Scientist: The target is an AbiEi antitoxin C-terminal domain-containing protein from Microbacteriaceae. Its sequence is: MSPRLAPVLSVLDLPLAELCSARLDGEVYEVDACYSPVDELASPWLRAAALAAQVPSRLIAERSTAAWVHGAVRTPPRTHEYCVDSVARCHPPALRNVRIREVVLDERDTVVLAGLRVTTPLRTLCDIARTVADFTPAHEAACLGLLALPGVTDAAARQHLAASGALPDKRRALARLETLARRTPSSDRTDDGPAADPVSLR

The starting design is a 73-residue minibinder: SVRREKMMDAAEALAEEVAEELRERNPDRDIDSFIYLIPYIDEDDPEPNYAALIIISMDGEAIPEIFVKPKKN

Predicted structure:
Amino acid sequence: MSPRLAPVLSVLDLPLAELCSARLDGEVYEVDACYSPVDELASPWLRAAALAAQVPSRLIAERSTAAWVHGAVRTPPRTHEYCVDSVARCHPPALRNVRIREVVLDERDTVVLAGLRVTTPLRTLCDIARTVADFTPAHEAACLGLLALPGVTDAAARQHLAASGALPDKRRALARLETLARRTPSSDRTDDGPAADPVSLR
Amino acid sequence: SVRREKMMDAAEALAEEVAEELRERNPDRDIDSFIYLIPYIDEDDPEPNYAALIIISMDGEAIPEIFVKPKKN
Repeated sequence: MSPRLAPVLSVLDLPLAELCSARLDGEVYEVDACYSPVDELASPWLRAAALAAQVPSRLIAERSTAAWVHGAVRTPPRTHEYCVDSVARCHPPALRNVRIREVVLDERDTVVLAGLRVTTPLRTLCDIARTVADFTPAHEAACLGLLALPGVTDAAARQHLAASGALPDKRRALARLETLARRTPSSDRTDDGPAADPVSLR
Repeated sequence: SVRREKMMDAAEALAEEVAEELRERNPDRDIDSFIYLIPYIDEDDPEPNYAALIIISMDGEAIPEIFVKPKKN
């Protein structure tokens, strides 16, 4: 009877509500929501809220963790990544299963989402391109996902790197950005006119 | 806390059930699960309560994001 939906939605044919009720103590717990890719606007707030509950408010989600929060990748990293502003007086907390580094931050490089401080999508892209020594396909996918977000462009990323002063590994970041721009049709420098909108290719 | 432990136990049981069902239907795929607890305080309850965010992935792609809360009736 039910027509088959797109491959992503085919796993949603599972009787998740009934399956969840059978395994939860249904008198005590309930499934409040079950999000799919079409509900992605709600997911960043829940992801941020979940992380905010696990770390002190002075920590700032960055790199792979920020990419996940912003929706650039669909799976969280196995080890979450945070930073603290190097001019802060507080010592980094001792937390298990997270990585914490001290960085120089401009206040404009962070936003607060559901109580979580997180680097902007643009800063996140530049940080991944700059700070990752072994650039894997997963890092490349995260960067491409960030470039698909509103306001995140190759030109903006290059400008951000140029304006950031004497940060290490800028040349590496620029080379990686150039390679990423070649692989995305929406980043193609051959402007076919204002009607060419890569978002309409869905 | 007891509430935190109970919600984590419930979330783990649910995640495993969903993952087992997905593995049965997709025996050649890698299934992973991730569970996060979110504390919150109800106006009528002075002690923290907990919700769970469960993420199931298949071959690195998140399939469902499941949000579980205590019932209020």

What does the site look like?

Colleague: It combines a strand available for backbone pairing, nonpolar patches on helices and loops, and several charged side chains. The binder meets it with a helix and three strands. Every structure and binding outcome here is predicted, and none is measured.

Scientist: What happens with the binder mutations M7L and Y36N?

Colleague: They are predicted to weaken binding greatly, leaving no reliable pose. In the parent, the best design so far, helix residue Met7 rests on target Tyr29. Binder Tyr36, on the first strand, lies against target Ala50, Leu51, Trp68 and Pro76 and hydrogen-bonds to His80. Small, polar asparagine probably cannot replace that ring, though either mutation could contribute.

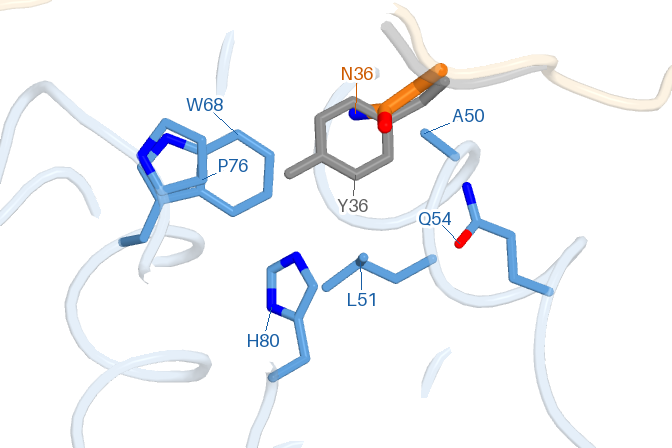
Y36N overlaid on the parent's pose, with the old side chain gray, the new one orange, and target residues, including Trp68 and His80, blue. Throughout, dashed lines are the polar contacts of just the one model drawn; some don't hold up in repeat predictions, and the text doesn't count them.

Scientist: How about L22M in the helix and K71S in the tail?

Colleague: That pair ranks far lower, with no dependable placement. The parent's Leu22 touches target Val11 and Leu14, while its Lys71 lies along target Val28 to Glu30 and hydrogen-bonds to the Gly26 backbone. Serine may lack the reach, but its effect cannot be separated from methionine's.

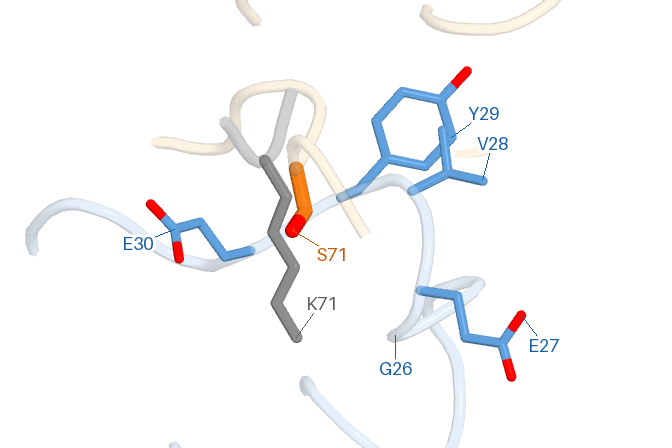
K71S overlaid on the parent's pose, beside target Gly26 to Glu30.

Scientist: And D32E with I63V?

Colleague: This step is predicted to strengthen binding greatly, and both mutations enter the parent. On the first strand, Glu32 keeps aspartate's salt bridge to target Arg78. On the third, Val63 touches target Leu9 where isoleucine touches Val11, and binder Leu22 gains target Leu12. A longer acid and a smaller branched residue may fit more comfortably, but these modest shifts don't explain so large a gain.

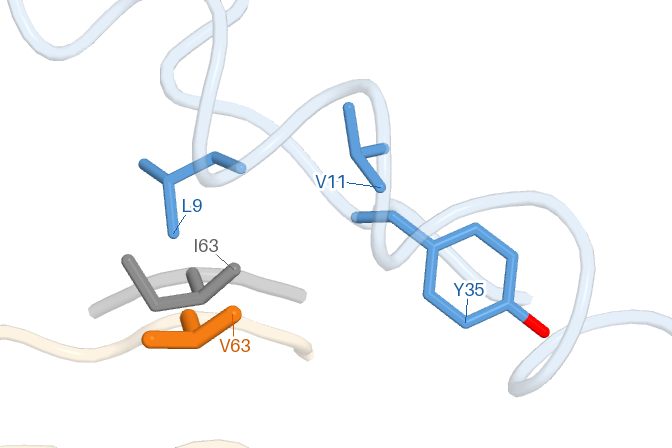
I63V with target Leu9, Val11 and Tyr35.

Scientist: What do K6R and F34I do?

Colleague: Predicted binding weakens sharply, and the pose becomes uncertain. The parent's Lys6, in the helix, only grazes target Tyr29, whereas its first-strand Phe34 covers target Thr75 and Pro76. Aromatic rings stack well on proline, so losing the ring is the likelier cause.

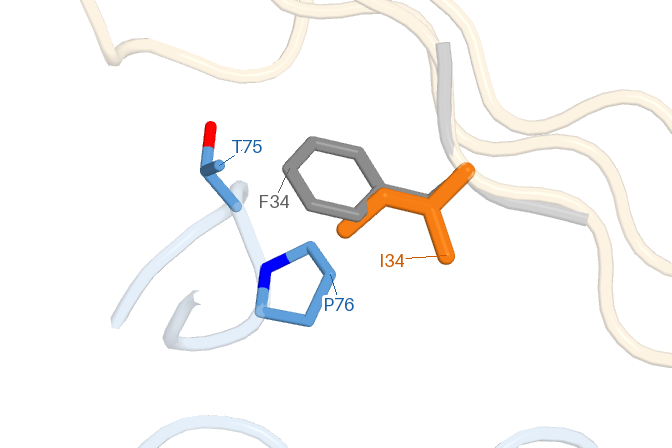
F34I overlaid on the parent's pose, beside target Thr75 and Pro76.

Scientist: What about Y36W and L37M, neighbors on the first strand?

Colleague: They rank far lower. Binder Trp36 still meets target Ala50, Trp68 and Pro76, but loses Leu51, Gln54 and the His80 hydrogen bond. Binder Ile55 also loses target Pro76. Methionine, like leucine, hardly reaches the target, which suggests that tyrosine's shape and hydroxyl matter more than ring size.

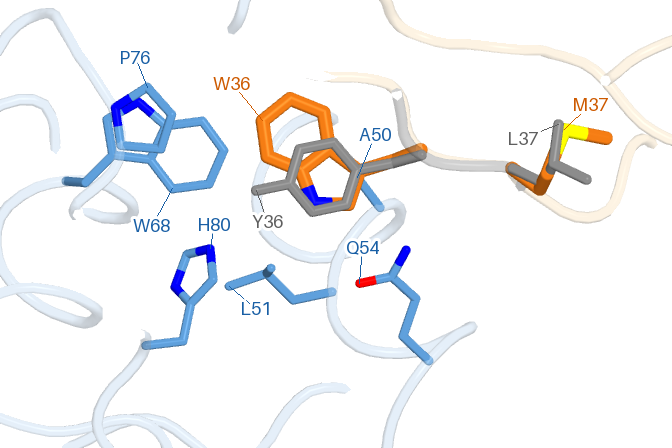
Y36W and L37M with target Leu51, Trp68, Pro76 and His80.

Scientist: Suppose the mutations are E17A and K69R.

Colleague: The ranking is essentially unchanged. In the helix, Ala17 still touches target Arg23 but gives up glutamate's salt bridge to it and its contact with Leu19. On the third strand, Arg69 keeps the backbone bond to target Glu30 and adds salt bridges to Glu30 and Asp32. Gain and loss may cancel, and neither mutation is kept.

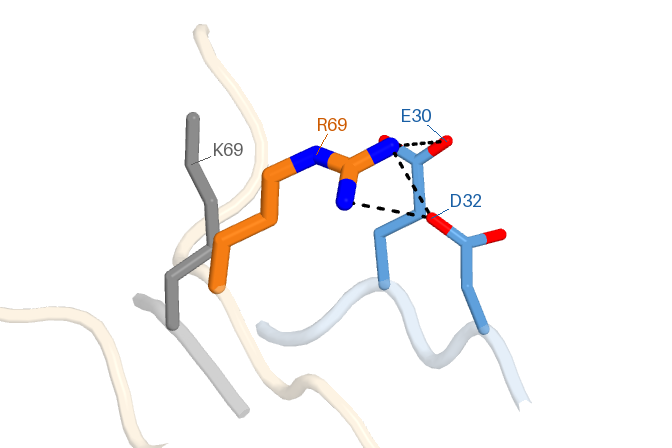
K69R with target Glu30 and Asp32.

Scientist: How do N26V and I55K fare?

Colleague: They are predicted to weaken binding severely, and no trustworthy pose emerges. The parent's loop residue Asn26 merely brushes target Leu12, but its second-strand Ile55 sits against target Trp68 and Pro76. Burying lysine's charge on that nonpolar surface is probably costly.

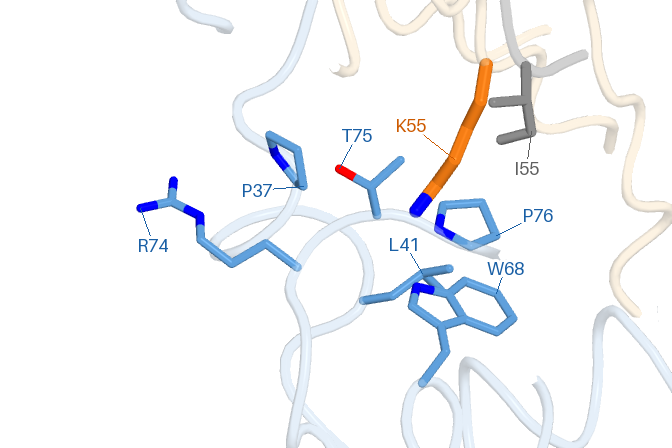
I55K with target Leu41, Trp68, Arg74 and Pro76.

Scientist: What comes of E32I and A62I?

Colleague: The design ranks lower. Binder Ile32 touches target Arg78 but cannot form glutamate's salt bridge. On the third strand, Ile62 rests on target Arg74 and Thr75 without alanine's backbone hydrogen bond to Thr75. Nonpolar contact seems a poor trade for these polar links.

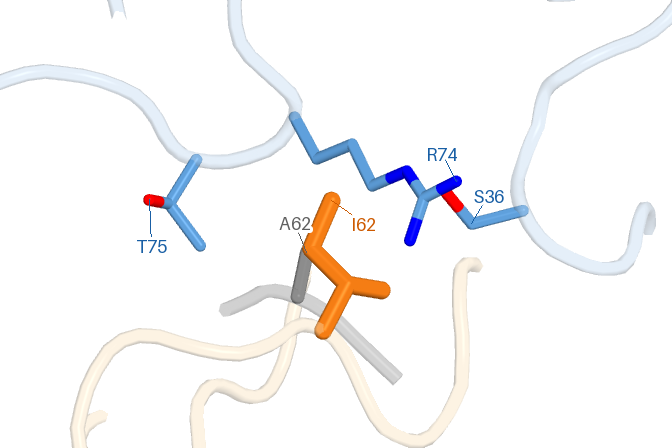
A62I with target Ser36, Arg74 and Thr75.

Scientist: And the loop mutations G60Q and K71W?

Colleague: Together they are predicted to weaken binding. Binder Gln60 loses glycine's backbone hydrogen bond to target Thr75, perhaps because the loop needs glycine's flexibility. Binder Trp71 keeps the backbone pairing with target Val28 but loses Gly26 and Glu27. A new salt bridge from binder Lys6 to target Glu27 apparently doesn't compensate.

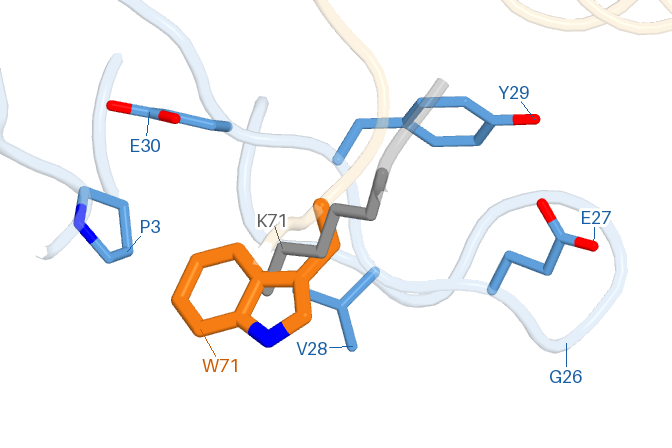
K71W with target Pro3 and Gly26 to Glu30.

Scientist: What if E32I comes with K71I?

Colleague: That ranks far lower. The salt bridge to target Arg78 disappears again, and binder Ile32 now scarcely reaches it. Binder Ile71 stays along target Glu27 to Glu30, but has no amine to donate a hydrogen bond to Gly26. Both polar losses plausibly count.

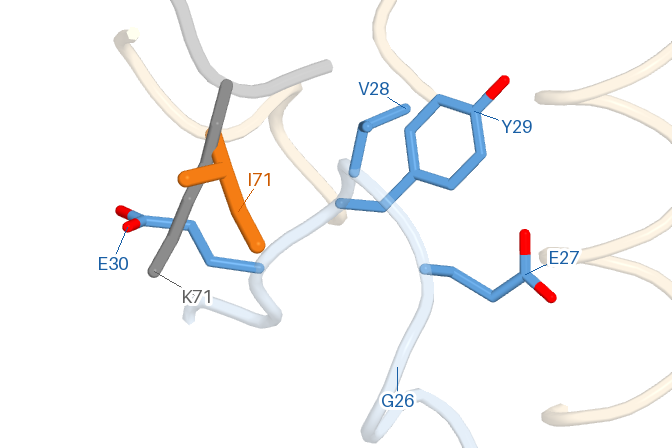
K71I with target Gly26 to Glu30.

Scientist: Where do R25Q and P64G land?

Colleague: About level with the parent, which stays. In the helix, Gln25 drops arginine's contacts with target Leu12 and Pro15. On the third strand, Gly64 only skims target Tyr35, much as proline does. Neither original side chain seems essential, though a new salt bridge from binder Lys69 to target Asp32 could mask a loss.

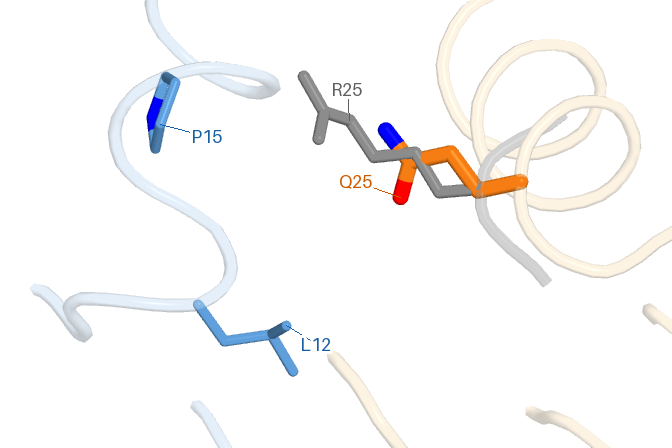
R25Q with target Leu12 and Pro15.

Scientist: What about E65Y and I66R on the third strand?

Colleague: Binding is predicted to weaken greatly, with the binder's position left unclear. The parent's Glu65 pairs with the backbone of target Cys34 and forms a salt bridge with Arg47, while its Ile66 makes little contact. Removing the acid may hurt, as may replacing a strand-favoring isoleucine.

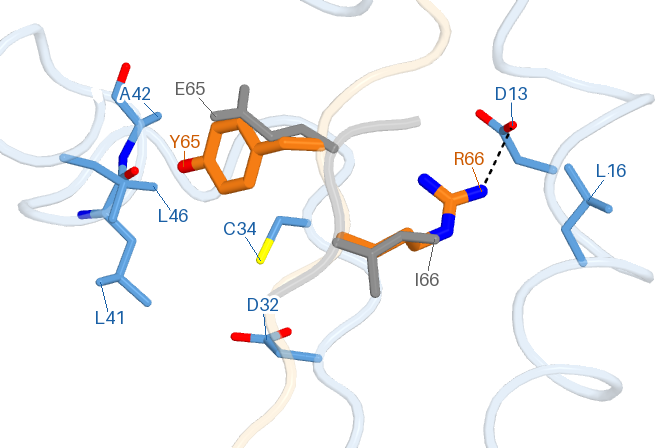
E65Y and I66R with target Asp32, Cys34, Leu41 and Leu46.

Scientist: And P64L together with K69R?

Colleague: This step ranks higher and becomes the parent. Binder Leu64 settles against target Tyr35, which proline only skims, and binder Arg69 again bridges target Glu30 and Asp32. Binder Asn26 also gains a hydrogen bond to target Ser10. Leucine may suit the strand and the aromatic surface, while arginine can span two acids, but neither mutation appears alone, so the credit cannot be divided.

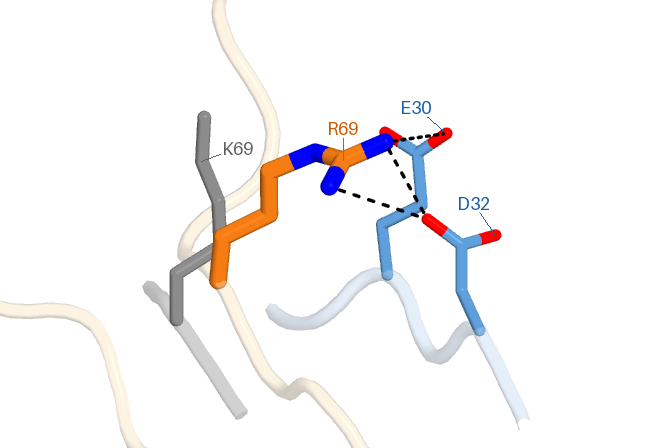
K69R beside target Glu30 and Asp32.

Scientist: What follows from M58T and K71N?

Colleague: Predicted binding weakens. On the second strand, Thr58 loses methionine's contact with target Pro7. Binder Asn71 hydrogen-bonds to the backbone of target Gly26 and Glu27, but no longer lies snugly against Gly26. Side-chain length may matter at either position.

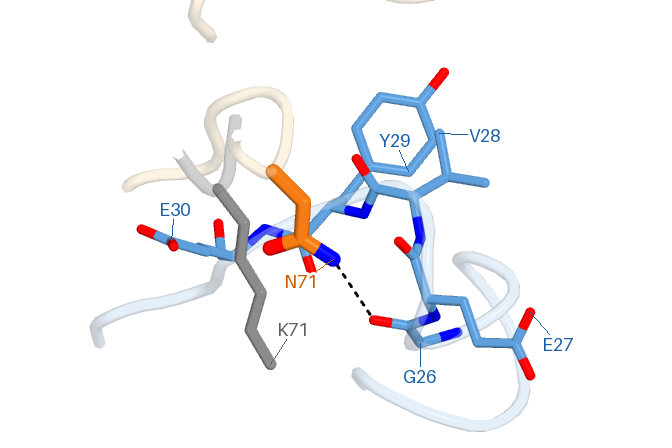
K71N with target Gly26 to Glu30.

Scientist: How do F34D and L37I compare with the parent?

Colleague: They rank far lower and give no convincing pose. The parent's Leu37 is peripheral, whereas aspartate replaces the ring covering target Thr75 and Pro76 with a small charged group. Alongside F34I, this points to a need for phenylalanine, although both steps carry another mutation.

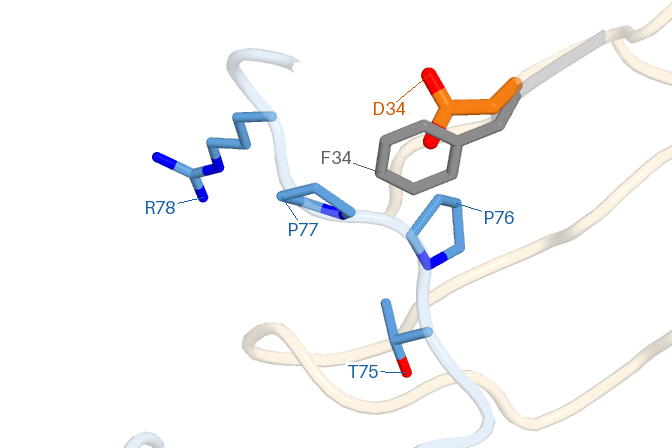
F34D overlaid on the parent's pose, beside target Thr75 to Arg78.

Scientist: What is the effect of E65H and F67P?

Colleague: They are predicted to weaken binding substantially. Binder His65 loses the salt bridge to target Arg47, and its backbone partner shifts from Cys34 to Tyr35. Binder Pro67 keeps a backbone bond to target Asp32 but loses phenylalanine's contacts with Leu41 and Leu46. Proline lacks an amide hydrogen and may also distort the strand.

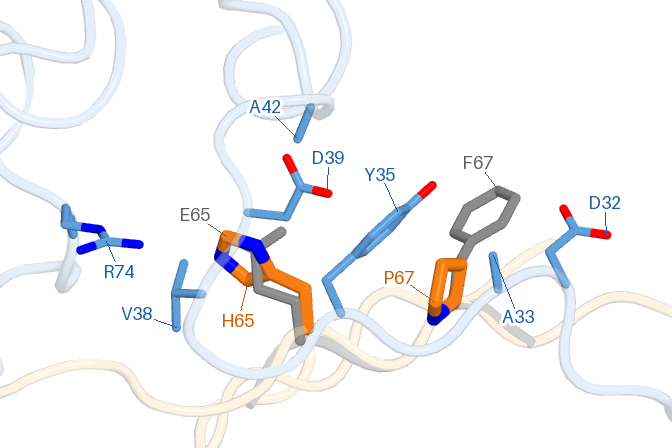
E65H and F67P with target Asp32, Ala33 and Tyr35.

Scientist: And L64Y with K71V?

Colleague: The variant ranks far lower and adopts a different pose. Binder Tyr64 loses leucine's hold on target Tyr35, and binder Val71 leaves the target's Gly26 to Glu30 stretch. Neither finds a stable partner, and the contacts don't show which causes the move.

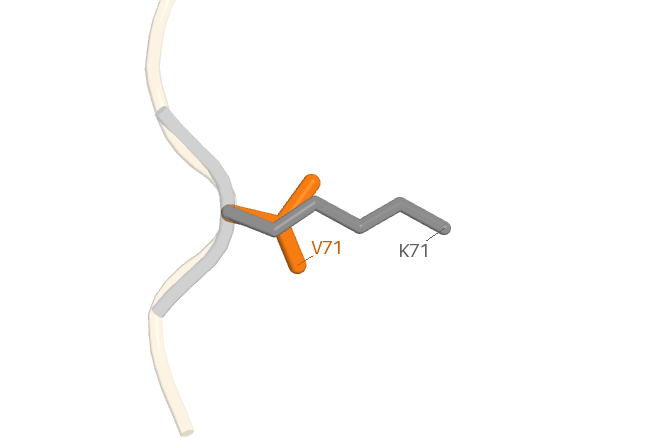
K71V with the parent overlaid on the new pose, and no target residue near enough to draw.

Scientist: What about Y36R and A62L?

Colleague: Predicted binding weakens drastically, without a credible pose. Arginine puts a charge where the parent's Tyr36 fills the largely nonpolar pocket by target Trp68. Leucine may also crowd target Arg74 and Thr75, where the parent's small Ala62 comes close enough for a backbone hydrogen bond.

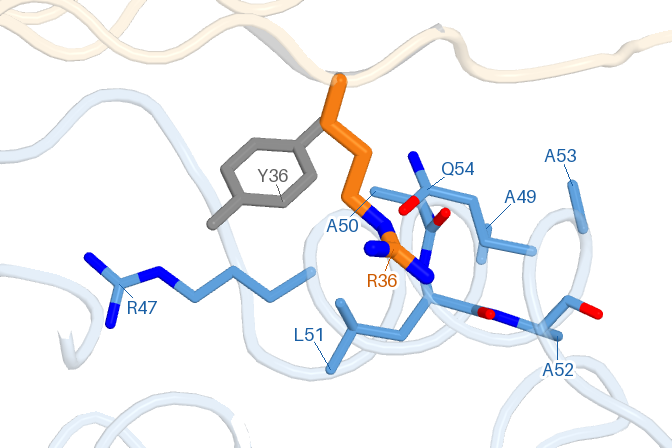
Y36R overlaid on the parent's pose, near target Arg47, Ala50, Leu51 and Gln54.

Scientist: Which design is best overall?

Colleague: The one carrying D32E, I63V, P64L and K69R. It ranks far higher than the start, and its interface is predicted with confidence: SVRREKMMDAAEALAEEVAEELRERNPDRDIESFIYLIPYIDEDDPEPNYAALIIISMDGEAVLEIFVRPKKN

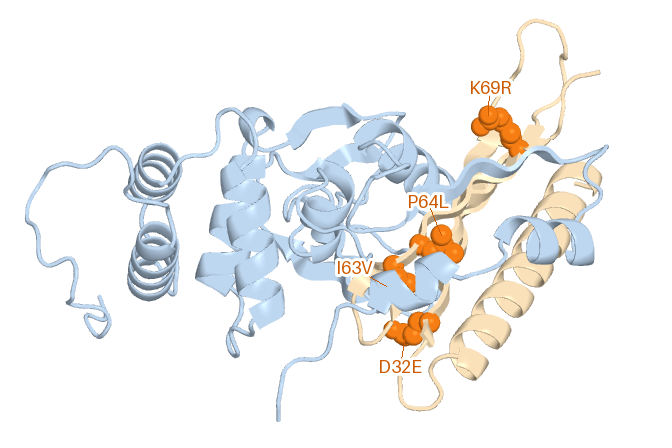
The final complex, with the target pale blue, the binder pale orange, and side chains that differ from the start as orange spheres.

Scientist: So what does this target want from a binder?

Colleague: The predictions favor a nonpolar core of binder Phe34, Tyr36 and Ile55 around target Trp68 and Pro76, with tyrosine's hydroxyl reaching His80. They also favor a third strand paired with the target's backbone, carrying small Ala62 and hydrophobic Val63, Leu64 and Phe67. Around these, charges should be complementary: binder Glu32 and Glu65 for target Arg78 and Arg47, and binder Arg69 for target Glu30 and Asp32. Binder Lys71 supplies a long hydrogen-bond donor for target Gly26.

Because the mutations come in pairs, each preference is an inference. Still, the predictions argue against charges in the core, replacing either of its rings, proline at binder position 67, and trading those glutamates or Lys71 for uncharged residues.